# Side-chain substitutions in a minibinder for a DUF5063 protein

A binder for this site on the DUF5063 domain-containing protein from Chitinophagaceae faces a problem of mixed chemistry. Helical segments present tryptophans beside polar side chains, while the neighboring loops intersperse hydrophobic residues with charged ones, mostly acidic. Covering the rings removes them from water, but any polar group buried along the way needs a new partner.

The target sequence is: MTIDKLIEADSFVDFLKSVRDFCDFVENGKNDNNVAFLRLTQSHLQSLYFGGQKLQFVDLNYNLDFEEIMTKTQLDNILNRLADRLFNRFYWVIFEPSKDSGIEPVCGDLLDDLGDIYKDLKNSLLLFDKGTPAEIESAVWTFKWGFDNHWGNHCINATYALHYFIQGAA

The 70-residue starting minibinder is: MTKLEKLKEVAREILEIIEKRGVTTNSEIEIAAEARGRMLKLAMRFSRLSGKNVADPSQLQAEAREVVAL

Structure prediction before any mutation:
């Protein structure tokens, strides 16, 4: 699909808004009410996942690699703030649930989920906002690839874990 | 230089992590956060260069083996 048609579509505009809202929530959230924080987090993840399902691959005309924009220090600061708000973060998840054999539960970590989602989305968002055609192309392609292969997986797992954490807190 | 040469380089790096270190599953790669980060970036680059949407280590290993044999 051509980049111009893709980025003008309502579905992409709505997705990008959900990315901005989630990143702002993670960076600037001030809520210390545990249940409210968990519910807001889950609501953001649901919006991200809903928008992610509508993403499409853009044709790669430039096909350039770009360095990550966020520093390790910036990410660590975000992770520390999230950790301070998460009383329950570990949960059981089935590793590779679509595989035919070798089912083995692993320990999921909600902090890792949120951190990975934030890192992926913020880096792509910053690249998109730099605004050259090559940067926009790379960001849009990476949003979709990450939905299929990384942040989308974390998003569904974190939503699953949050459902039970919210029930336990109520 | 060429798209194919870049793809072969990425494929060899993937195989070095998976095959020469004896790591063949997601659980073995998850042993080190550093290795997870490297594999994610390599999977992304492989996908961009090959035109395939792949990130699973087993699938990535199979695809990388085919590329190196070209």
């Amino acid at each position: 699909m051509t980049i111009d048609k893709l980025i003008e579509a309502d579905s992409f505009v709505d997705f990008l808004k959900s990315v901005r809202d989630f990143c702002d929530f993670v960076e600037n959230g001030k809520n210390d009410n545990n249940v409210a924080f968990l519910r807001l987090t889950q609501s953001h993840l649901q919006s991200l996942y809903f928008g992610g399902q509508k993403l499409q691959f853009v044709d790669l005309n430039y096909n350039l690699d770009f360095e990550e924009i966020m520093t390790k220090t910036q990410l660590d600061n975000i992770l520390n703030r999230l950790a301070d708000r998460l009383f329950n973060r570990f949960y059981w998840v089935i590793f590779e649930p679509s595989k035919d054999s070798g089912i083995e539960p692993v320990c999921g970590d909600l902090l890792d989920d949120l951190g990975d989602i934030y890192k992926d989305l913020k880096n792509s968002l910053l690249l998109f906002d730099k605004g050259t055609p090559a940067e926009i192309e790379s960001a849009v392609w990476t949003f979709k690839w990450g939905f299929d292969n990384h942040w989308g997986n974390h998003c569904i797992n974190a939503t699953y874990a949050l459902h039970y954490f919210i029930q336990g807190a109520a | 230089m060429t798209k194919l040469e870049k793809l072969k380089e990425v494929a060899r790096e993937i195989l070095e992590i998976i095959e020469k270190r004896g790591v063949t599953t997601n659980s073995e790669i998850e042993i080190a956060a550093e290795a997870r980060g490297r594999m994610l970036k390599l999977a992304m680059r492989f996908s961009r260069l090959s035109g395939k949407n792949v990130a699973d280590p087993s699938q990535l290993q199979a695809e990388a083996r085919e590329v190196v044999a070209l």

All structures and binding outcomes here are computational predictions, and none has been measured. Each round modifies the best design so far and is judged against it. Substitutions always refer to the binder.

## Round 1: N26T, S27D and R36V

In a binder loop, N26 rests against target F95 and S27 grazes it; R36, in helix 2, has no stable contact. Replacing all three is strongly disfavored by the calculation, and no reliable complex emerges. The new aspartate may be repelled by target E96, though its effect is not isolated.

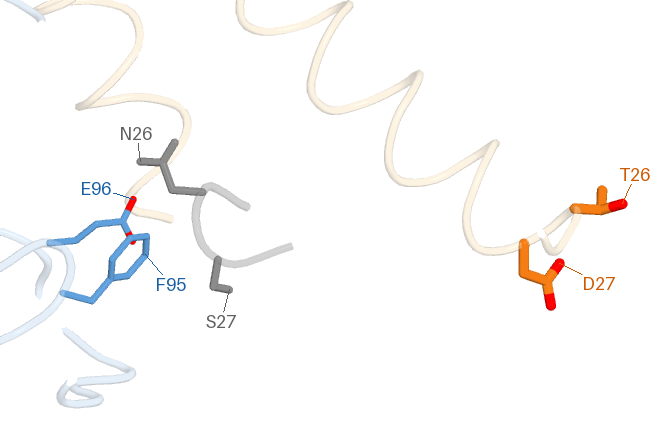
N26T and S27D, superposed on the earlier pose near target F95 and E96, with old side chains gray, new ones orange and target residues blue. In every panel, a dashed line is a polar contact in that particular model; the text counts only contacts that most of the models share.

## Round 2: A43F

A43, in helix 2, lies against target W145. Phenylalanine here is predicted to be deleterious. It touches target W145 and N149, but binder M44 loses its contact with W141, and binder N53 and A55 lose theirs with W145. The ring probably crowds its neighbors off the tryptophans.

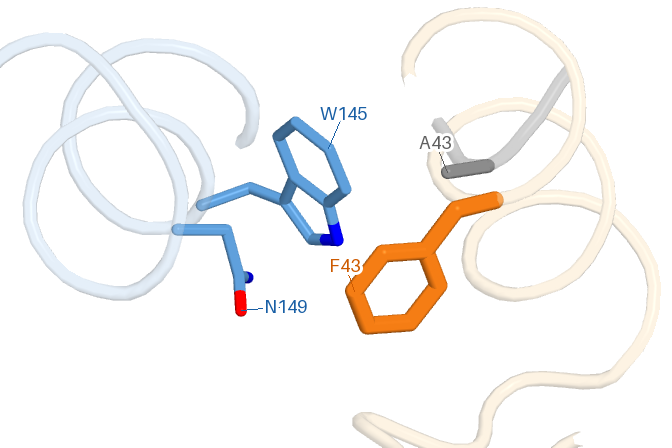
A43F beside target W145 and N149.

## Round 3: S27L and S47I

Binder S27 brushes target F95, while S47, in helix 2, contacts target W141 and W145 and hydrogen-bonds to the latter. The calculation strongly disfavors this pair, leaving the binder without a dependable pose. Isoleucine is bulkier and lacks the hydroxyl, a plausible cause, although S27L may contribute.

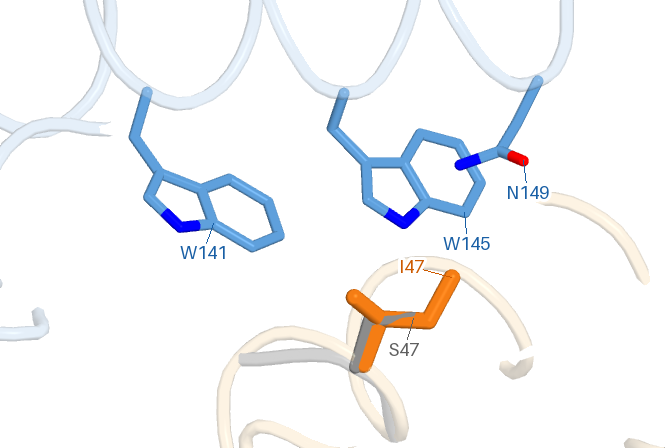
S47I, overlaid on the earlier pose, with target W141, W145 and N149.

## Round 4: L40F and M44R

On helix 2, L40 contacts target W145 and H150, and M44 contacts W141, T142 and W145. The double substitution is predicted to be deleterious, and the binder docks differently. F40 adds target T142 and G146. R44 keeps W141 but turns toward L60, hydrogen-bonding to the L64 backbone and pairing with D65. Its charge may draw it off the aromatic surface that methionine covered.

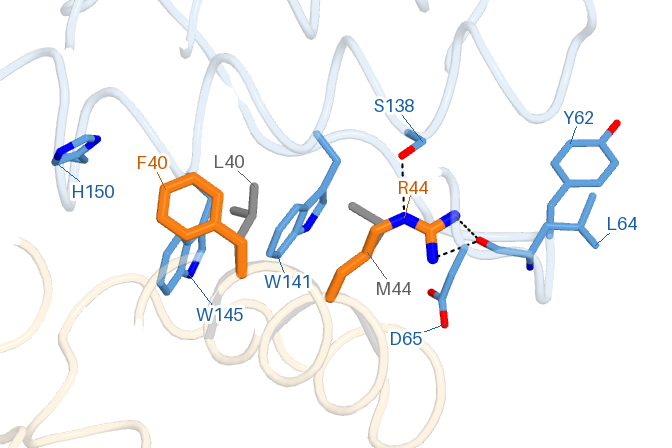
M44R and L40F near target L64, D65, W141, W145 and H150, with the old binder superposed on the new pose.

## Round 5: A43L and N53Y

Binder A43 touches target W145; loop residue N53 lies against F57 and hydrogen-bonds to W145, D148 and N149. Enlarging both is strongly disfavored by the calculation, with no credible pose. Tyrosine is unlikely to reproduce the short amide's bonds, and leucine may add crowding.

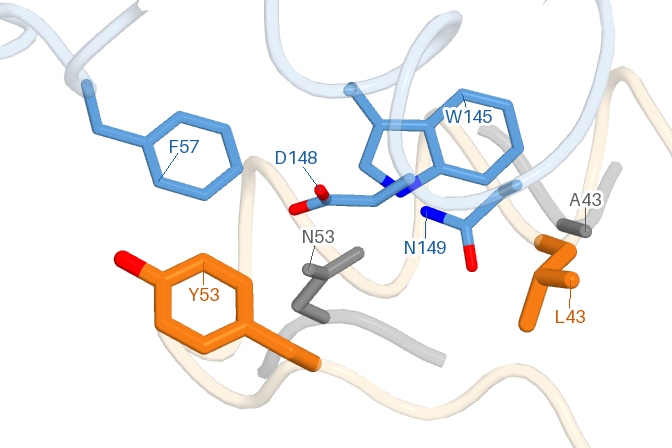
N53Y and A43L with target F57, W145, D148 and N149.

## Round 6: E30Q and S47D

E30, on a binder strand, has no persistent contact, whereas S47 sits against both target tryptophans. The substitutions are predicted to be highly deleterious, and the docking becomes uncertain. Burying a carboxylate against aromatic rings is the likelier cost.

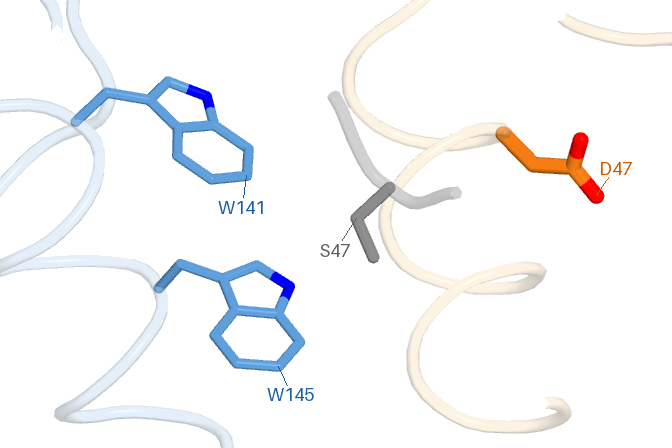
S47D, superposed on the earlier pose, beside target W141 and W145.

## Round 7: Q61N

Q61, in binder helix 3, makes no lasting contact with the target. Shortening it is favored by the calculation, and Q61N is carried forward. N61 also stays clear of the target, but binder K41 gains a salt bridge to target E68 and binder R48 now lies against target N63. Any benefit appears indirect.

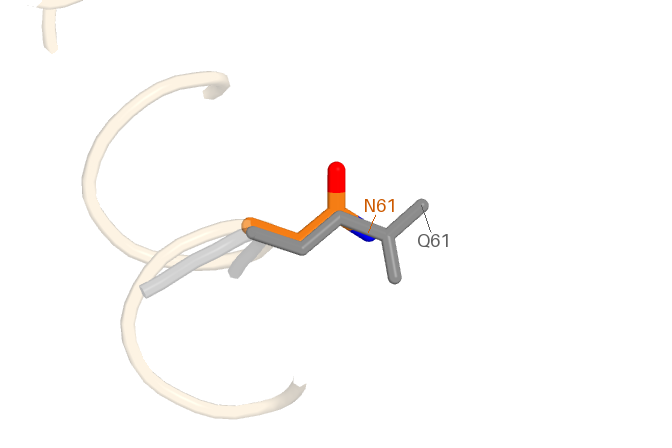
Q61N, with no target residue near enough to draw.

## Round 8: A62V

Neighboring A62 likewise lacks a stable target contact. Valine is predicted to be neutral and is not retained. It gains no partner, and both contacts acquired in round 7 disappear, suggesting that they do not explain that improvement.

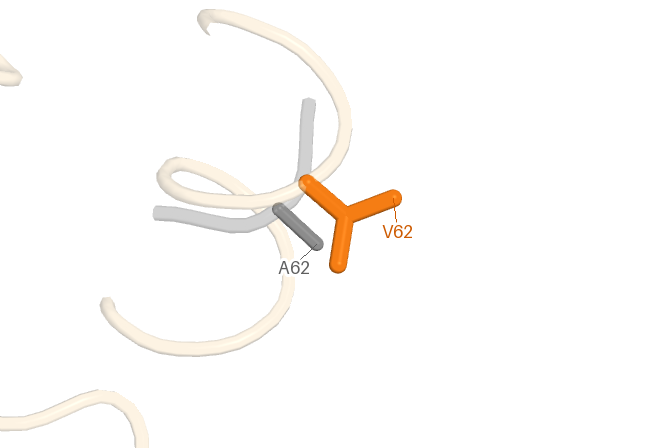
A62V, with no target residue in drawing range.

## Round 9: K3R, L40F and A43N

K3, in binder helix 1, grazes target N63; L40 and A43 both lie on target W145, with L40 also reaching H150. The calculation strongly disfavors the combination and yields no trustworthy pose. Two larger side chains may overfill the space beside W145.

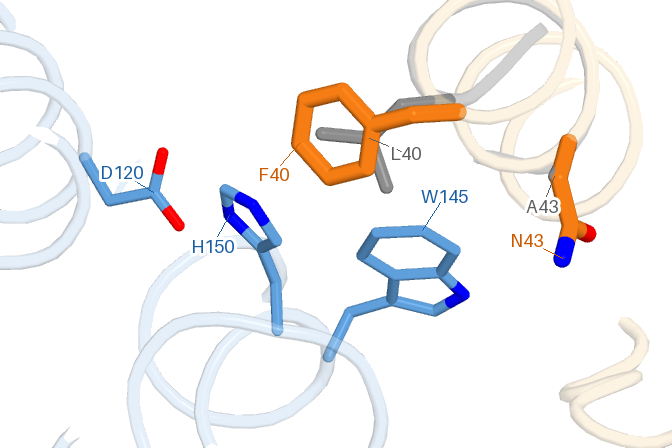
L40F and A43N near target D120, W145 and H150.

## Round 10: L40K and A55K

Binder L40 covers target W145 and H150, and loop residue A55 touches W145 and N149. Two lysines here are predicted to be severely deleterious, with no reliable docking. Either could force a charge to shed water against the tryptophan.

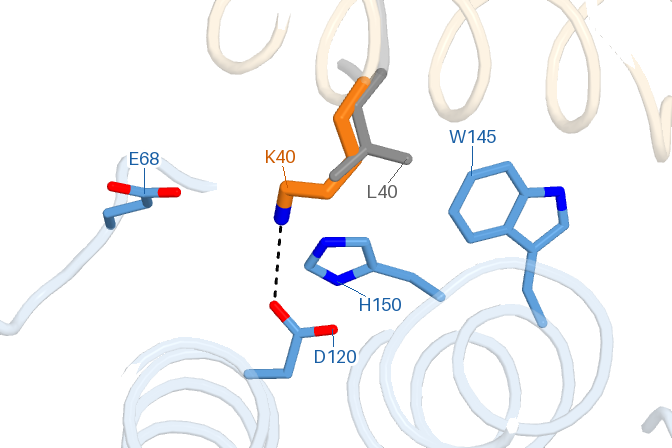
L40K with target E68, D120, W145 and H150.

## Round 11: A43S, M44Y and R48E

Along helix 2, A43 touches target W145, M44 spans W141 and W145, and R48 contacts L60, N63 and W141 while pairing with D65. This set is strongly disfavored by the calculation, and the pose is unresolved. Reversing the charge beside D65 is a likely liability, though both new hydroxyls could also be poorly accommodated.

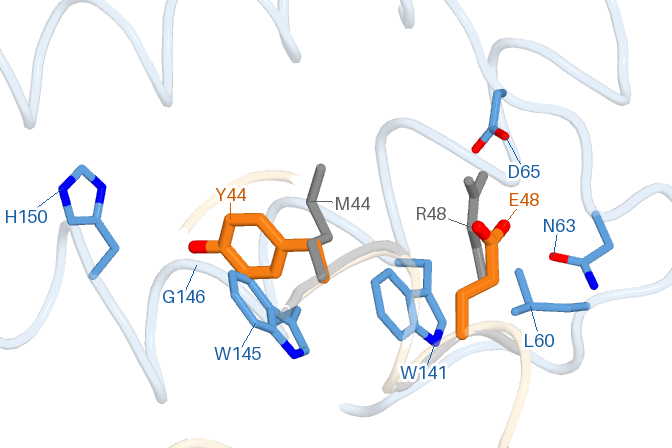
R48E and M44Y, overlaid on the earlier pose, near target L60, N63, D65, W141 and W145.

## Round 12: A33P and Q59K

Neither A33 in helix 2 nor Q59 in helix 3 steadily touches the target. Their replacement is predicted to be beneficial, and both substitutions join Q61N in the best design so far. The new residues also lack contacts, but binder E28 gains a salt bridge to target K99. Proline might steady the start of helix 2; the contacts do not settle the cause.

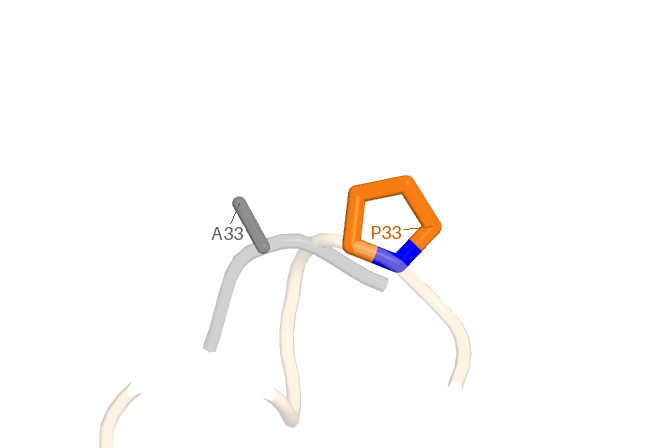
A33P, with the old binder superposed on the new pose and no target residue close enough to show.

## Round 13: E28Y and N53T

Binder loop residue E28 pairs with target K99, and N53 contacts F57 while hydrogen-bonding to D148 and N149. The calculation disfavors changing the two together. Y28 moves to target F95, and its binder neighbors gain contacts with F95, E96 and K99. T53 retains F57 but neither hydrogen bond, a loss that probably outweighs those gains.

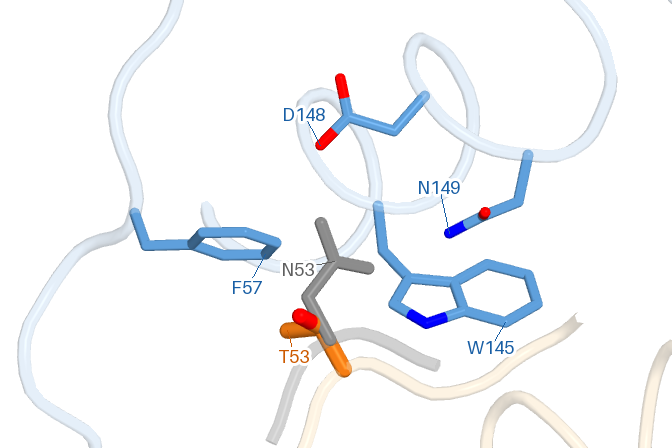
N53T with target F57, W145, D148 and N149.

## Round 14: E30D and L40I

Binder E30 now skims target S101, and L40 lies against W145 and H150. These conservative substitutions are predicted to be neutral and are not kept. I40 preserves both contacts, suggesting that an aliphatic side chain of equal size suffices. Like charges approach, binder D30 to target E96 and binder K41 to target K119, without evident net cost.

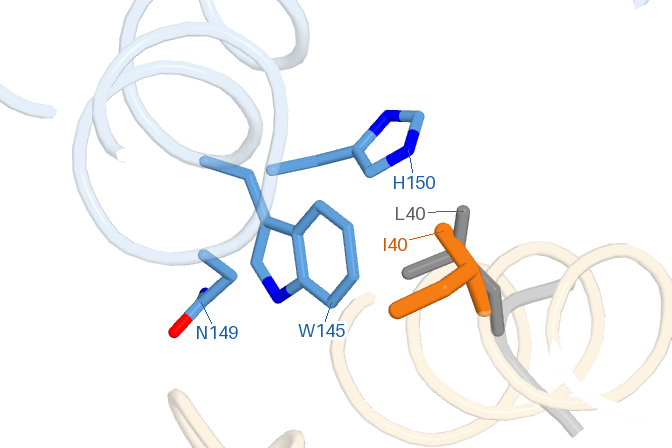
L40I beside target W145, N149 and H150.

## Round 15: E28R

This round reverses the charge of binder E28, the salt-bridge partner of target K99. The predicted effect is neutral, and glutamate stays. R28 lies against target K99 and I103 without an ion pair, so the bridge appears dispensable, perhaps because water screens it.

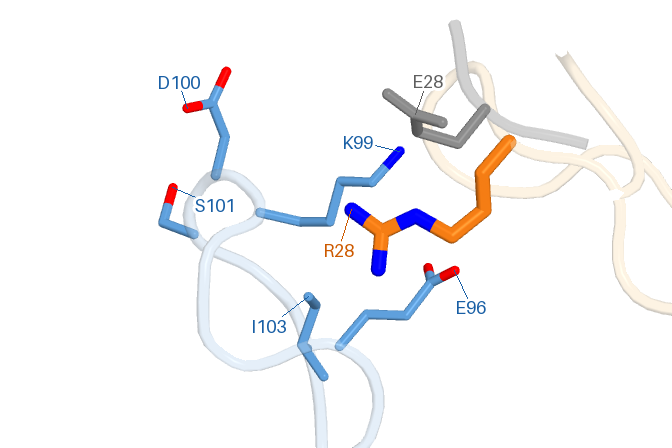
E28R near target E96, K99, D100, S101 and I103.

## Round 16: E28G, E30K and M44F

Binder E28 pairs with target K99, E30 scarcely reaches S101, and M44 covers W141 and W145. The triple substitution is favored by the calculation and is carried forward in full.

F44 contacts target F66 and T142 as well as both tryptophans. K30 lies on target F95 and pairs with E104, while G28 has no stable partner. Binder S27 gains target K99 and a hydrogen bond to the D100 backbone. Binder K6 replaces R45 and R48 as the salt-bridge partner of target D65, and binder A55 leaves W145. Fuller aromatic packing and better charge matching are both plausible explanations, but no substitution is tested alone.

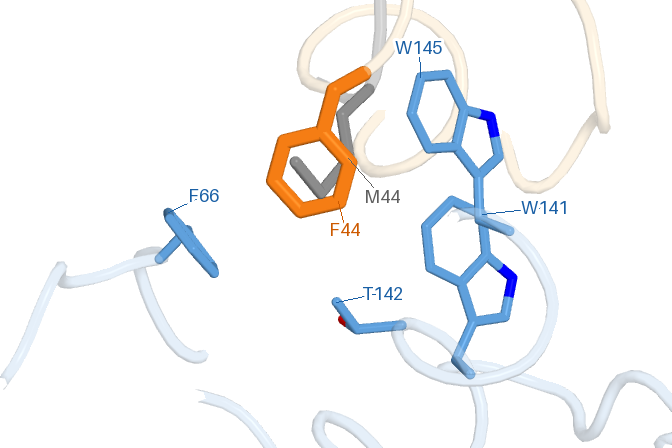
M44F among target F66, W141, T142 and W145.

## Round 17: R36Y and R48P

Binder R36 now touches target F95 and pairs with E104. R48 contacts L60, F66 and W141 and hydrogen-bonds to S138 and the L64 backbone. Replacing both arginines is predicted to be highly deleterious, and no convincing pose remains. Besides removing these polar partners, the change may distort helix 2, since proline lacks a backbone NH.

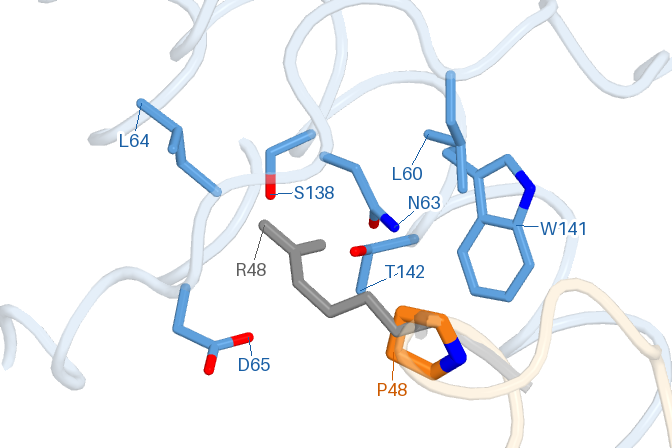
R48P near target L60, L64, D65, S138 and W141.

## Round 18: L40V, F44L and A55G

Binder L40 touches target W145 and H150, F44 spans F66, W141, T142 and W145, and A55 meets N149. Shrinking all three is disfavored by the calculation, and the pose shifts. V40 keeps its partners and G55 hydrogen-bonds to N149 through its backbone, but L44 loses F66. Binder S27 finds new partners, and binder K6 releases target D65. Thinner hydrophobic packing may be responsible.

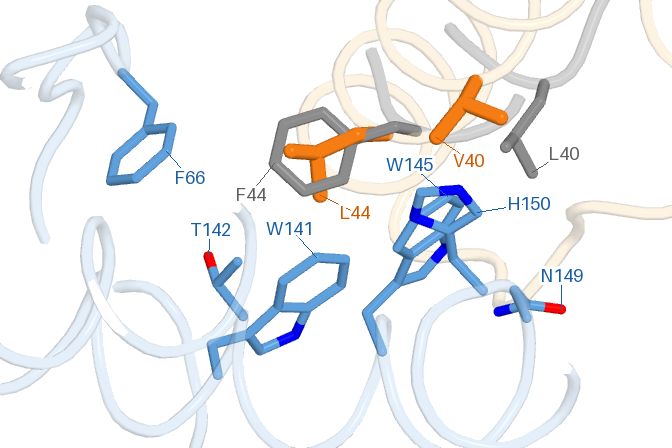
F44L and L40V with target F66, W141, T142, W145 and H150.

## Round 19: N53Q and V54L

Binder N53 contacts target F57 and hydrogen-bonds to D148 and N149; V54 only grazes W145. Lengthening both is predicted to be strongly deleterious, and the binder shifts. L54 remains peripheral. Q53 keeps F57 but bonds instead to target W141 and the V58 backbone, while the binder's links to target D65 from K6 and to D100 from S27 are lost. The extra methylene probably carries the amide past its original partners.

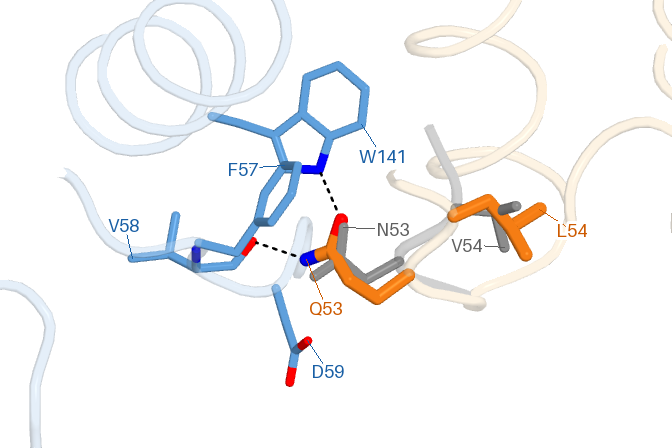
N53Q and V54L near target F57, V58, D59 and W141, with the old binder superposed on the new pose.

## The final design

The best design overall is that of round 16, carrying E28G, E30K, A33P, M44F, Q59K and Q61N. The calculation favors it strongly over the start and models its interface with confidence.

Its sequence is: MTKLEKLKEVAREILEIIEKRGVTTNSGIKIAPEARGRMLKLAFRFSRLSGKNVADPSKLNAEAREVVAL

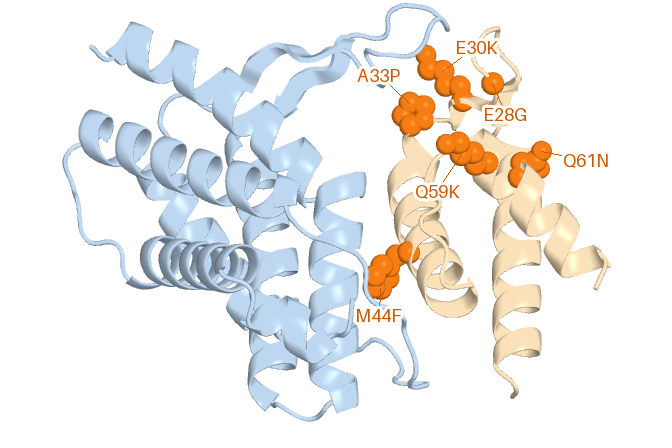
The final complex, with the target pale blue, the binder pale orange and side chains that differ from the start as orange spheres.

## What the target asks of a binder

The predictions favor a close-fitting helical face over target W141 and W145: leucine or isoleucine at binder position 40, alanine at 43, phenylalanine at 44 and serine at 47. Around it, they favor asparagine at 53 to reach target D148 and N149, a small residue at 55, and arginine at 48 to combine packing with hydrogen bonds. At the rim, the preferred model pairs binder K30 and R36 with target E104, K6 with D65, and D56 with K99. Binder position 28 appears permissive.

The calculations argue against bulk at 43, charge against the tryptophans, replacement of N53, and acid or proline at 48. Apart from A43F, these warnings rest on combined substitutions, so they are firmer as a pattern than residue by residue.